An arginine sits on a strand of the target, a DUF2282 domain-containing protein from Pseudomonadota, and both helices of a 76-residue minibinder reach toward it. Around it lie several lysines and a largely hydrophobic stretch of strand.

Target sequence: MKKIIMTAILLSLPFQAAASMDVQEGVALKGSIFAVKTSKKYSSVEGCTAAANAKSKVKGFTFNTTSQKCTLYKSIRGERKTTSSVSGKKS

Starting binder: DILKILIKIEEEMQKLSEKTNDFIEKLKEKVKKKNKKNKKTKKIKKILNKIQDAIDELFEYALAALEKLIQIILSL

Here is the predicted structure of the unmutated complex.
């Protein structure tokens, strides 16, 4: 009984986070820039995703795995292919 | 103080990025309305897209540098 309930709760939390952001590897976004974050707190896809979700005005992010830059966008007008970036868009 | 000035510059750069993109989008719309069938119209839109991409990259580099400077000052 307890294991089934705990499993359902754990599964729903990651699903809820994924539903808020469409993440793509090998894609960088183009658009109006809200901010660029470079500190250790934002030096991962996970940290950059959290930064984007924290601000309602942010529509998406590009994380550059080479430079470890987290770029946050106020608006998105396009995409470009790149091997060094992971990006996410809010639905 | 210096930190307040840097934060203000960061805010103004965010606003300028948005305004610049809005302006270029308006130019692209005017070009589209003026002559949809003209091959020169398609080329002009392509050039505007390249200019917009370059400007966004400049804002990204400038904001990244500014954020690093702010973090250095905050660590003092």
């Amino acid at each position: 009984m307890k294991k089934i309930i705990m499993t359902a709760i754990l599964l729903s939390l990651p699903f809820q986070a994924a539903a808020s952001m469409d993440v793509q590897e090998g894609v960088a976004l183009k658009g109006s820039i809200f901010a660029v974050k470079t500190s250790k707190k934002y030096s991962s896809v996970e940290g950059c995703t959290a930064a984007a979700n924290a601000k309602s005005k942010v529509k998406g992010f590009t994380f550059n795995t080479t430079s470890q830059k987290c770029t946050l966008y106020k608006s998105i007008r396009g995409e470009r292919k790149t091997t060094s970036s992971v990006s996410g868009k809010k639905s | 103080d210096i930190l307040k000035i840097l934060i203000k510059i960061e805010e103004e750069m965010q606003k300028l990025s948005e305004k610049t993109n809005d302006f270029i989008e308006k130019l692209k719309e005017k070009v589209k309305k003026k002559n949809k069938k003209n091959k020169k119209t398609k080329k002009i839109k392509k050039i505007l897209n390249k200019i917009q991409d370059a400007i966004d990259e400049l804002f990204e580099y400038a904001l990244a540098a500014l954020e690093k400077l702010i973090q250095i000052i905050l660590s003092l």

That arginine is the target's Arg77, met by binder Asn21 from the first helix and Gln52, Asp53 and Asp56 from the second. The hydrophobic stretch runs from target Ile33 to Val36. All structures here are models, and the effects on binding are estimates drawn from them, untested by experiment. Each mutant carries one swap in the binder and is compared with the template, the best design so far.

What happens if we change Ala64 to Glu, in the second helix?

Prediction: The mutant ranks better and becomes the template. Alanine touches only target Val36. Glutamate keeps that contact and reaches target Lys69 to form a salt bridge, the likely source of the gain.

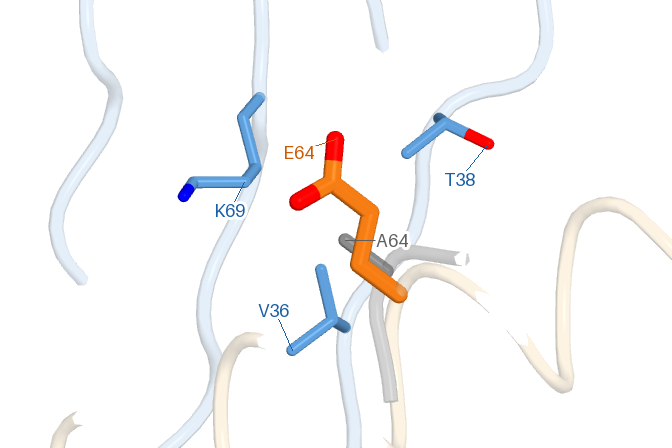
Ala64 to Glu near target Val36, Thr38 and Lys69, with the old side chain gray, the new one orange and target residues blue. Here and below, any dashes link polar atoms that lie close in one sampled model; the discussion ignores those that don't recur across predictions.

Does a similar charge pairing follow from Asn21 to Asp, in the first helix?

Prediction: This is a poorer predicted binder, though the pairing forms. The hydrogen bond to target Arg77 becomes a salt bridge, and one to target Ser32 appears. However, binder Ser17 loses its hydrogen bond to the backbone of target Ile33, which may outweigh both.

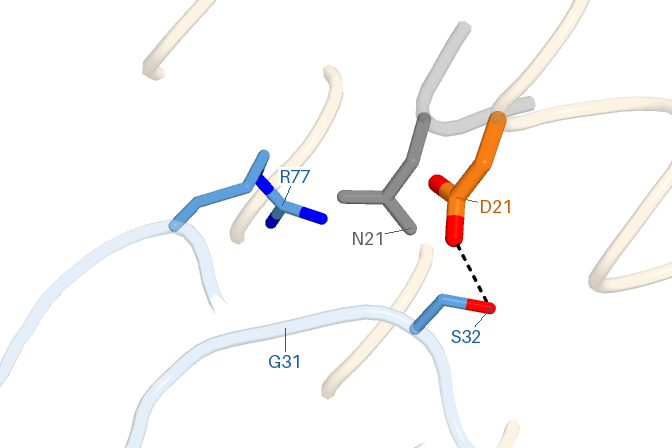
Asn21 to Asp, with target Gly31, Ser32 and Arg77.

What about reversing a charge a turn further along, Glu25 to Arg?

Prediction: It comes out behind. Glutamate only grazes target Arg77, and arginine finds no lasting partner. Added positive charge plausibly suits this basic surface poorly, even without direct contact.

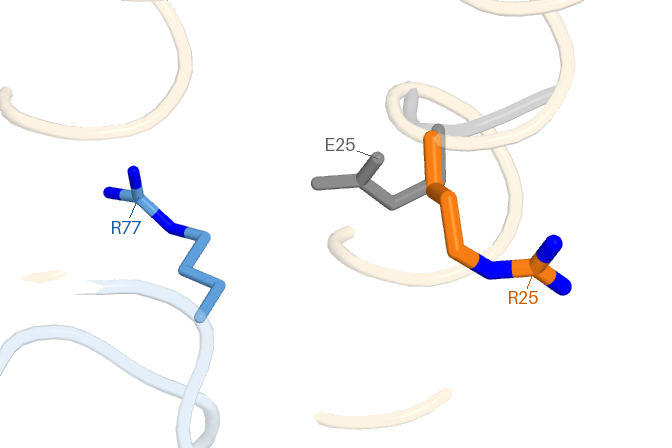
Glu25 to Arg, with target Arg77.

How does the first helix take Ser17 to Glu?

Prediction: The mutant ranks far worse. Serine hydrogen-bonds to the backbone of target Ile33, whereas with glutamate the model cannot place the binder reliably. Perhaps a carboxylate, which cannot donate a hydrogen bond, is a poor partner for that backbone.

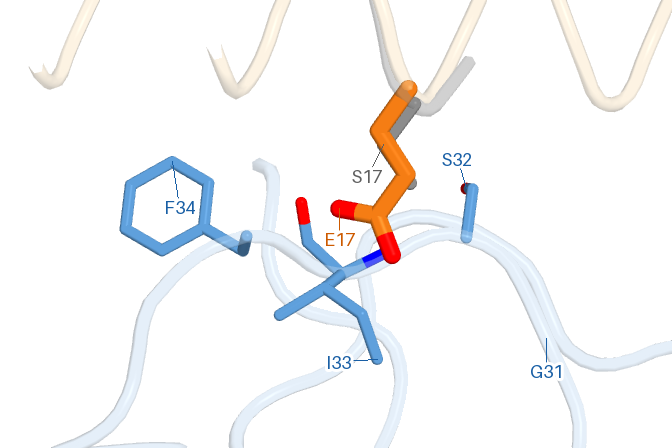
Ser17 to Glu, laid onto the earlier design's pose, with target Gly31 through Phe34.

Suppose we make the second helix more hydrophobic, with Glu60 to Leu?

Prediction: Binding is predicted to be much weaker. Glutamate forms a salt bridge with target Lys69 and a hydrogen bond with target Thr71. Leucine rests against Thr71 and target Ile33 but makes neither polar bond, a loss that seems costly in this template.

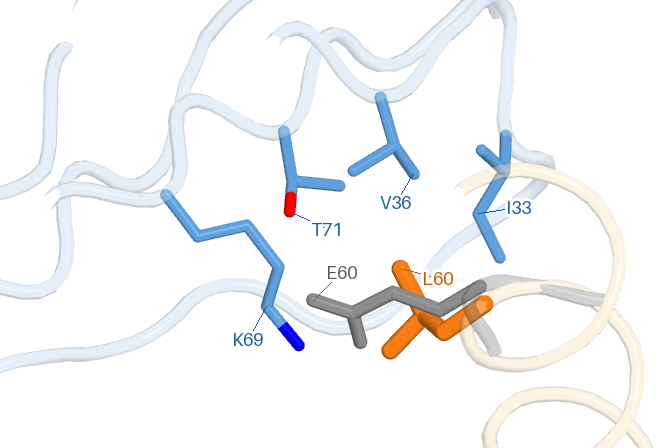
Glu60 to Leu, with target Ile33, Val36, Lys69 and Thr71.

What if an acid gives way to an amide, Asp53 to Gln?

Prediction: This mutant falls far behind. Aspartate pairs with both Lys30 and Arg77 of the target, and the glutamine version has no dependable binding position. A neutral, longer side chain presumably cannot hold those charges in the same way.

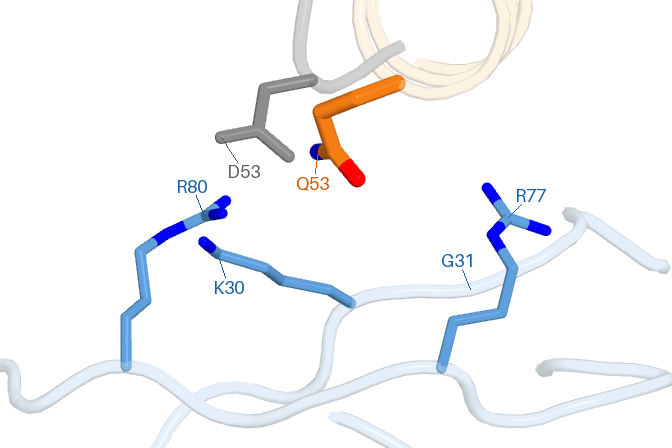
Asp53 to Gln, with target Lys30, Gly31, Arg77 and Arg80.

And if we keep a charge but shorten its side chain, Glu64 to Asp?

Prediction: It is a much poorer predicted binder. Aspartate still touches target Val36 and Lys69, but the salt bridge is gone, as is the contact between binder Glu67 and target Lys37. Reach appears to matter along with charge.

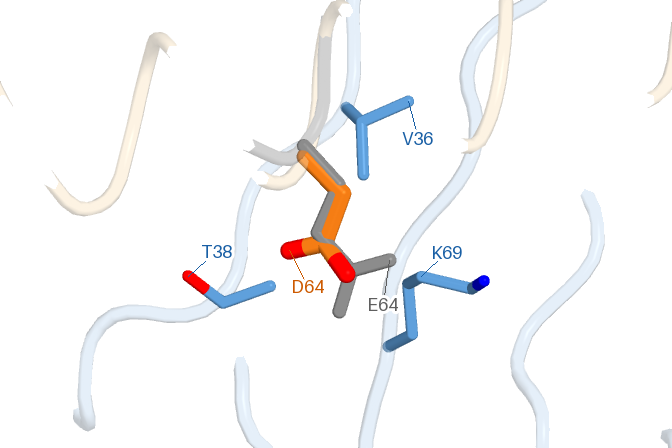
Glu64 to Asp, with target Val36, Thr38 and Lys69.

What does the arginine's neighborhood make of Gln52 to Glu?

Prediction: The swap ranks far worse. Glutamine lies against target Arg77, while glutamate leaves the binder's placement uncertain. With binder Asp53 and Asp56 already paired to that arginine, another acid may crowd like charges together.

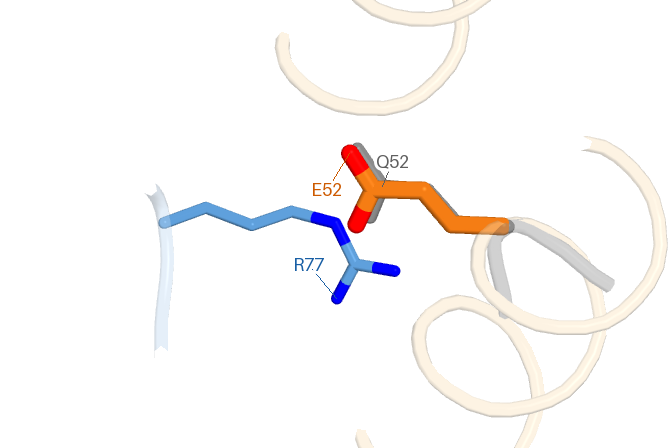
Gln52 to Glu, laid onto the earlier design's pose, with target Arg77.

How does Leu63 to Glu fare, further along the second helix?

Prediction: It is predicted to bind much worse. Leucine covers target Ile33 and Val36, and with glutamate no trustworthy arrangement emerges. Burying a charge against these hydrocarbon side chains would cost it its water without supplying a partner.

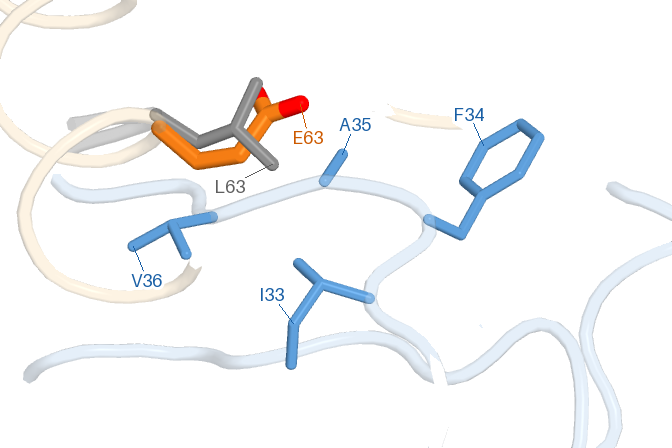
Leu63 to Glu, with target Ile33 through Val36.

What of the opposite move, polar to hydrophobic, in Asn21 to Ile?

Prediction: The mutant lands far behind the template. Asparagine touches target Ser32 and hydrogen-bonds to target Arg77; with isoleucine, the model settles on no clear complex. A branched hydrocarbon probably fits badly between these polar neighbors.

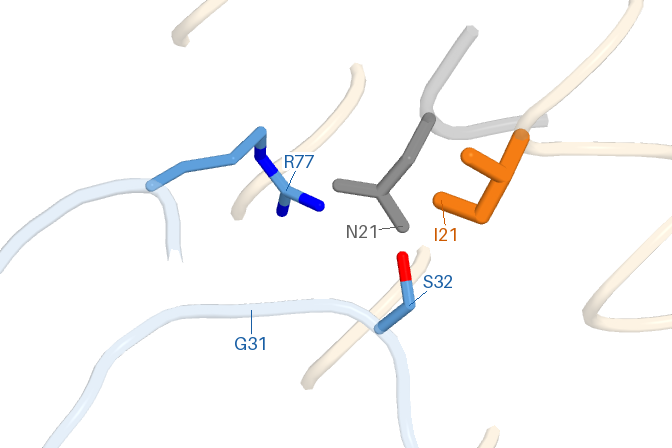
Asn21 to Ile, with target Gly31, Ser32 and Arg77.

Now try an aromatic ring: what follows from Leu63 to Phe?

Prediction: It is predicted to bind more tightly, and is our new template. The ring keeps leucine's contacts with target Ile33 and Val36 and adds Phe34 and Ala35, so broader hydrophobic coverage is the likely reason. Binder Gln52 also gains a hydrogen bond to target Arg77, and binder Glu67 a salt bridge with target Lys37.

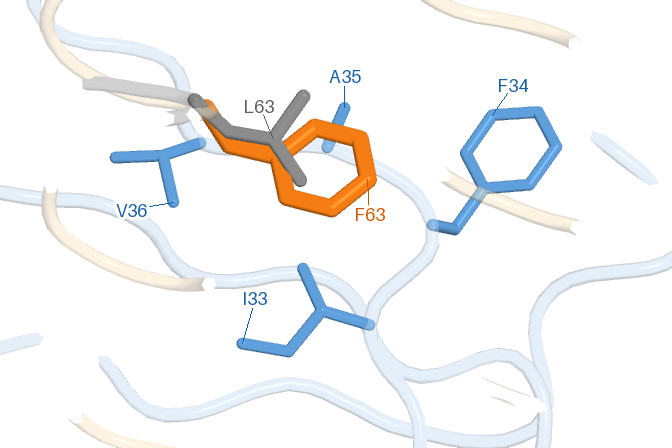
Leu63 to Phe, with target Ile33 through Val36.

And a ring in the first helix, Ser17 to His?

Prediction: This one comes out ahead and is carried forward. Histidine preserves the hydrogen bond to the backbone of target Ile33 while settling against that residue and target Ser32. It seems to do serine's job with more contact surface. Binder Asn21 now hydrogen-bonds to Ser32 too.

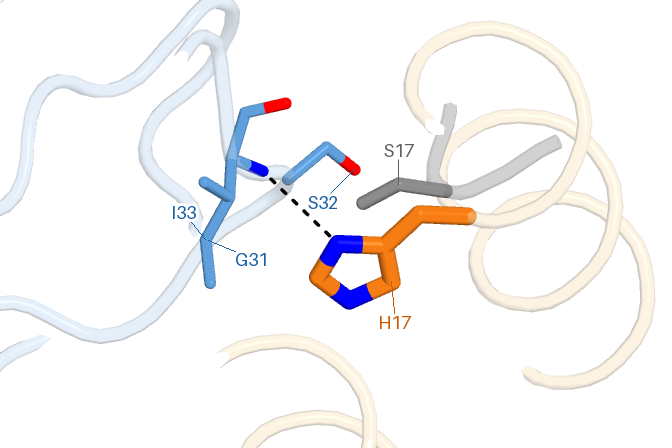
Ser17 to His, with target Gly31, Ser32 and Ile33.

What does shortening do at another glutamate, Glu67 to Asp?

Prediction: The ranking is about level, so the template stays. Both acids touch target Val36 and pair with target Lys37. Aspartate adds hydrogen bonds to the side chain and backbone of Thr38 in a target loop, yet these bring no evident gain.

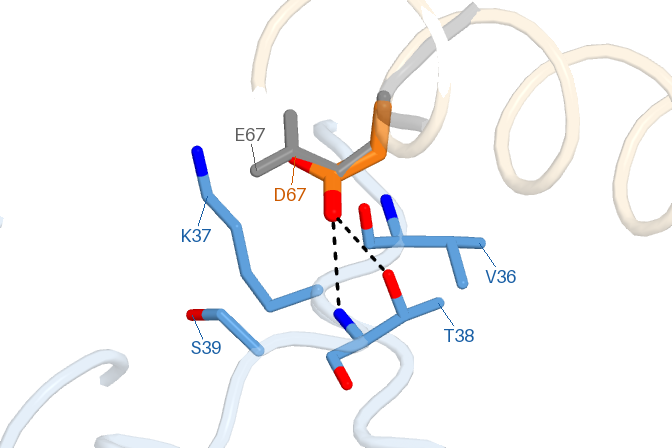
Glu67 to Asp, with target Val36 through Ser39.

How do two rings compare, in Phe63 to His?

Prediction: The mutant is a far poorer predicted binder. Histidine still meets target Ile33, Ala35 and Val36 but loses Phe34. Smaller and more polar, it is probably a poor cover for this hydrophobic patch.

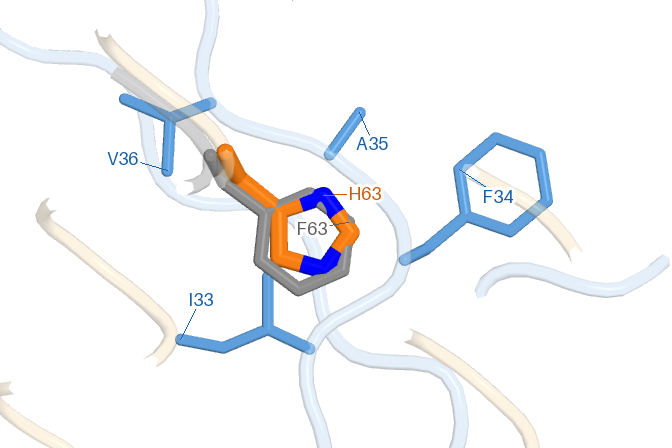
Phe63 to His, with target Ile33 through Val36.

What if we remove a first-helix side chain altogether, Gln14 to Gly?

Prediction: It ranks worse. Glutamine hydrogen-bonds to the backbone of target Phe34 and leans on that residue and target Lys74. Glycine merely brushes Lys74 and target Ile33, and its flexibility may also loosen the helix.

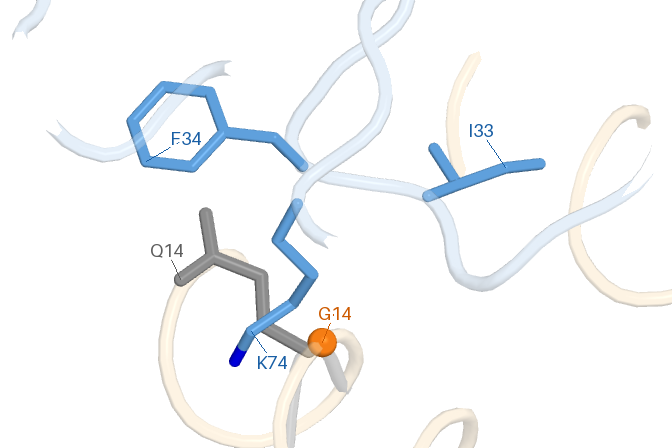
Gln14 to Gly, with target Ile33, Phe34 and Lys74.

What does Asn21 to Asp do now that the binder carries Phe63 and His17?

Prediction: There is little to choose between them, and Asn21 stays. A hydrogen bond to target Ser32 is traded for a salt bridge with target Arg77. This time position 17 keeps its backbone bond, which may explain why the earlier penalty disappears.

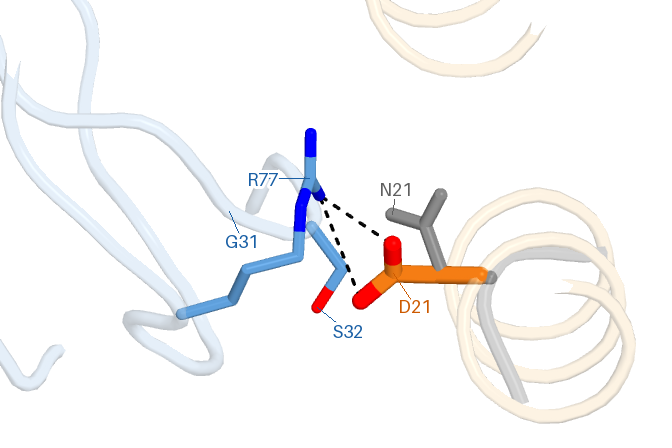
Asn21 to Asp in the later template, with target Gly31, Ser32 and Arg77.

How about a larger residue there, Asn21 to Tyr?

Prediction: Predicted binding is much weaker. Asparagine bonds neatly to target Ser32, but the tyrosine mutant cannot be positioned with any confidence. Taken with isoleucine and aspartate, this suggests a spot suited to small polar side chains.

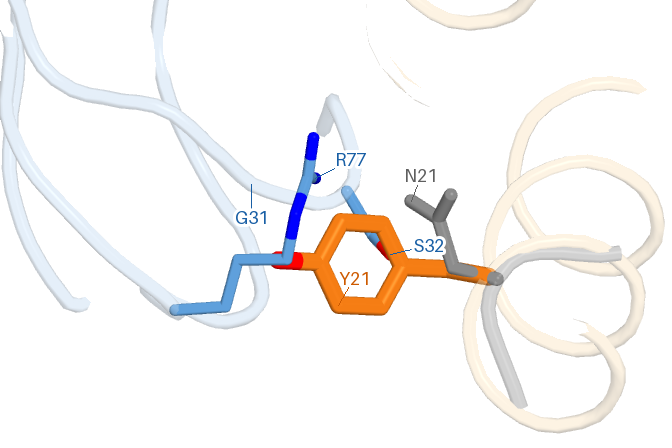
Asn21 to Tyr, laid onto the earlier design's pose, with target Gly31, Ser32 and Arg77.

What comes of Glu18 to Ser, also in the first helix?

Prediction: The two rank about the same, and we keep Glu18. Its salt bridge with target Lys74 becomes a hydrogen bond from serine, so a polar partner seems sufficient for this lysine.

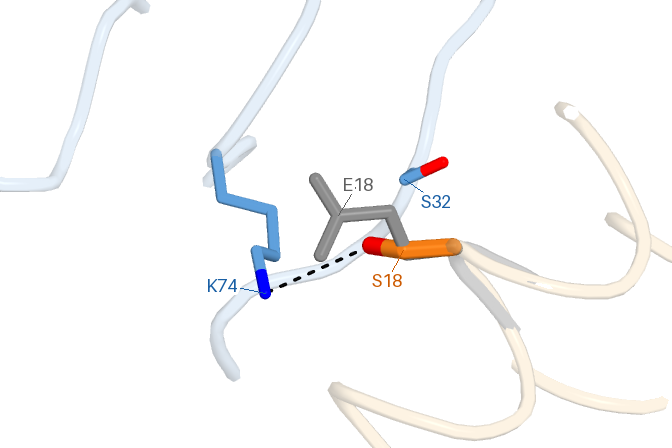
Glu18 to Ser, with target Ser32 and Lys74.

And how does Glu60 to Leu behave in the present template?

Prediction: It is roughly a tie, leaving the template unchanged. Leucine again gives up the polar bonds to target Lys69 and Thr71 while touching Thr71 and target Ile33. The contacts do not explain why this was so costly before; perhaps Phe63 and His17 now steady the interface.

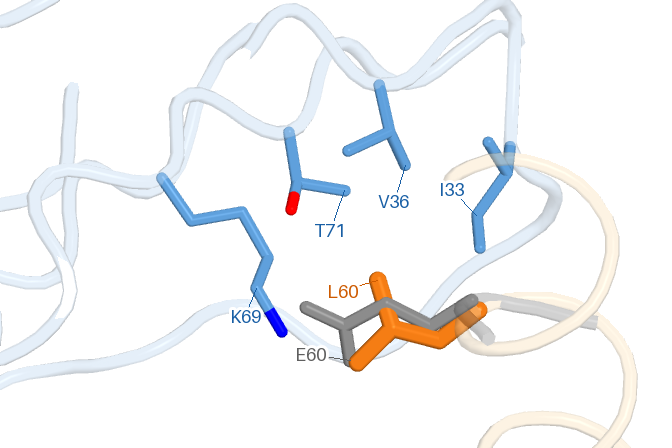
Glu60 to Leu in the later template, with target Ile33, Val36, Lys69 and Thr71.

The best design overall combines Ala64 to Glu, Leu63 to Phe and Ser17 to His. It is predicted to bind far better than the start, with a confidently modeled interface.

Final binder: DILKILIKIEEEMQKLHEKTNDFIEKLKEKVKKKNKKNKKTKKIKKILNKIQDAIDELFEYAFEALEKLIQIILSL

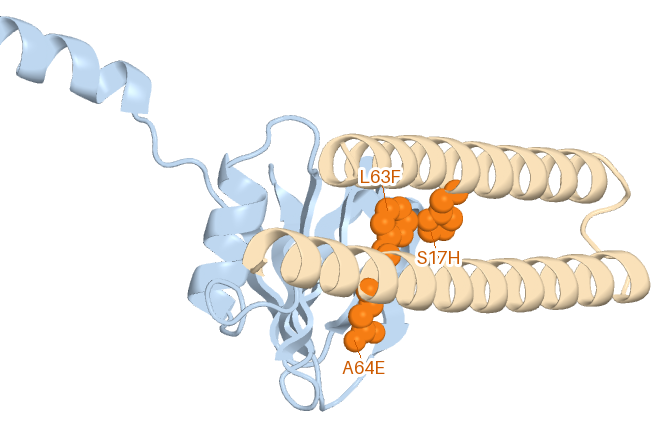
The final complex, with the target pale blue, the binder pale orange and the side chains that differ from the start as orange spheres.

So what does this target want? The predictions favor a large hydrophobic ring at binder position 63, covering target Ile33 to Val36, and hydrogen bonds to that strand's backbone from binder His17 and Gln14. Around this core they favor well-placed acids: Asp53 between target Lys30 and Arg77, and at position 64 a glutamate, long enough to pair with target Lys69. Position 52 does better as neutral glutamine, and position 21 as a small polar residue. In the final design's setting, positions 18, 60 and 67 each tolerate a swap.

The predictions argue against polar or charged residues at 63, glutamate at 17 or 52, glycine at 14, arginine at 25, and branched or bulky residues at 21. Even on a surface this rich in lysine and arginine, an added acid is favored only where its position and reach suit it.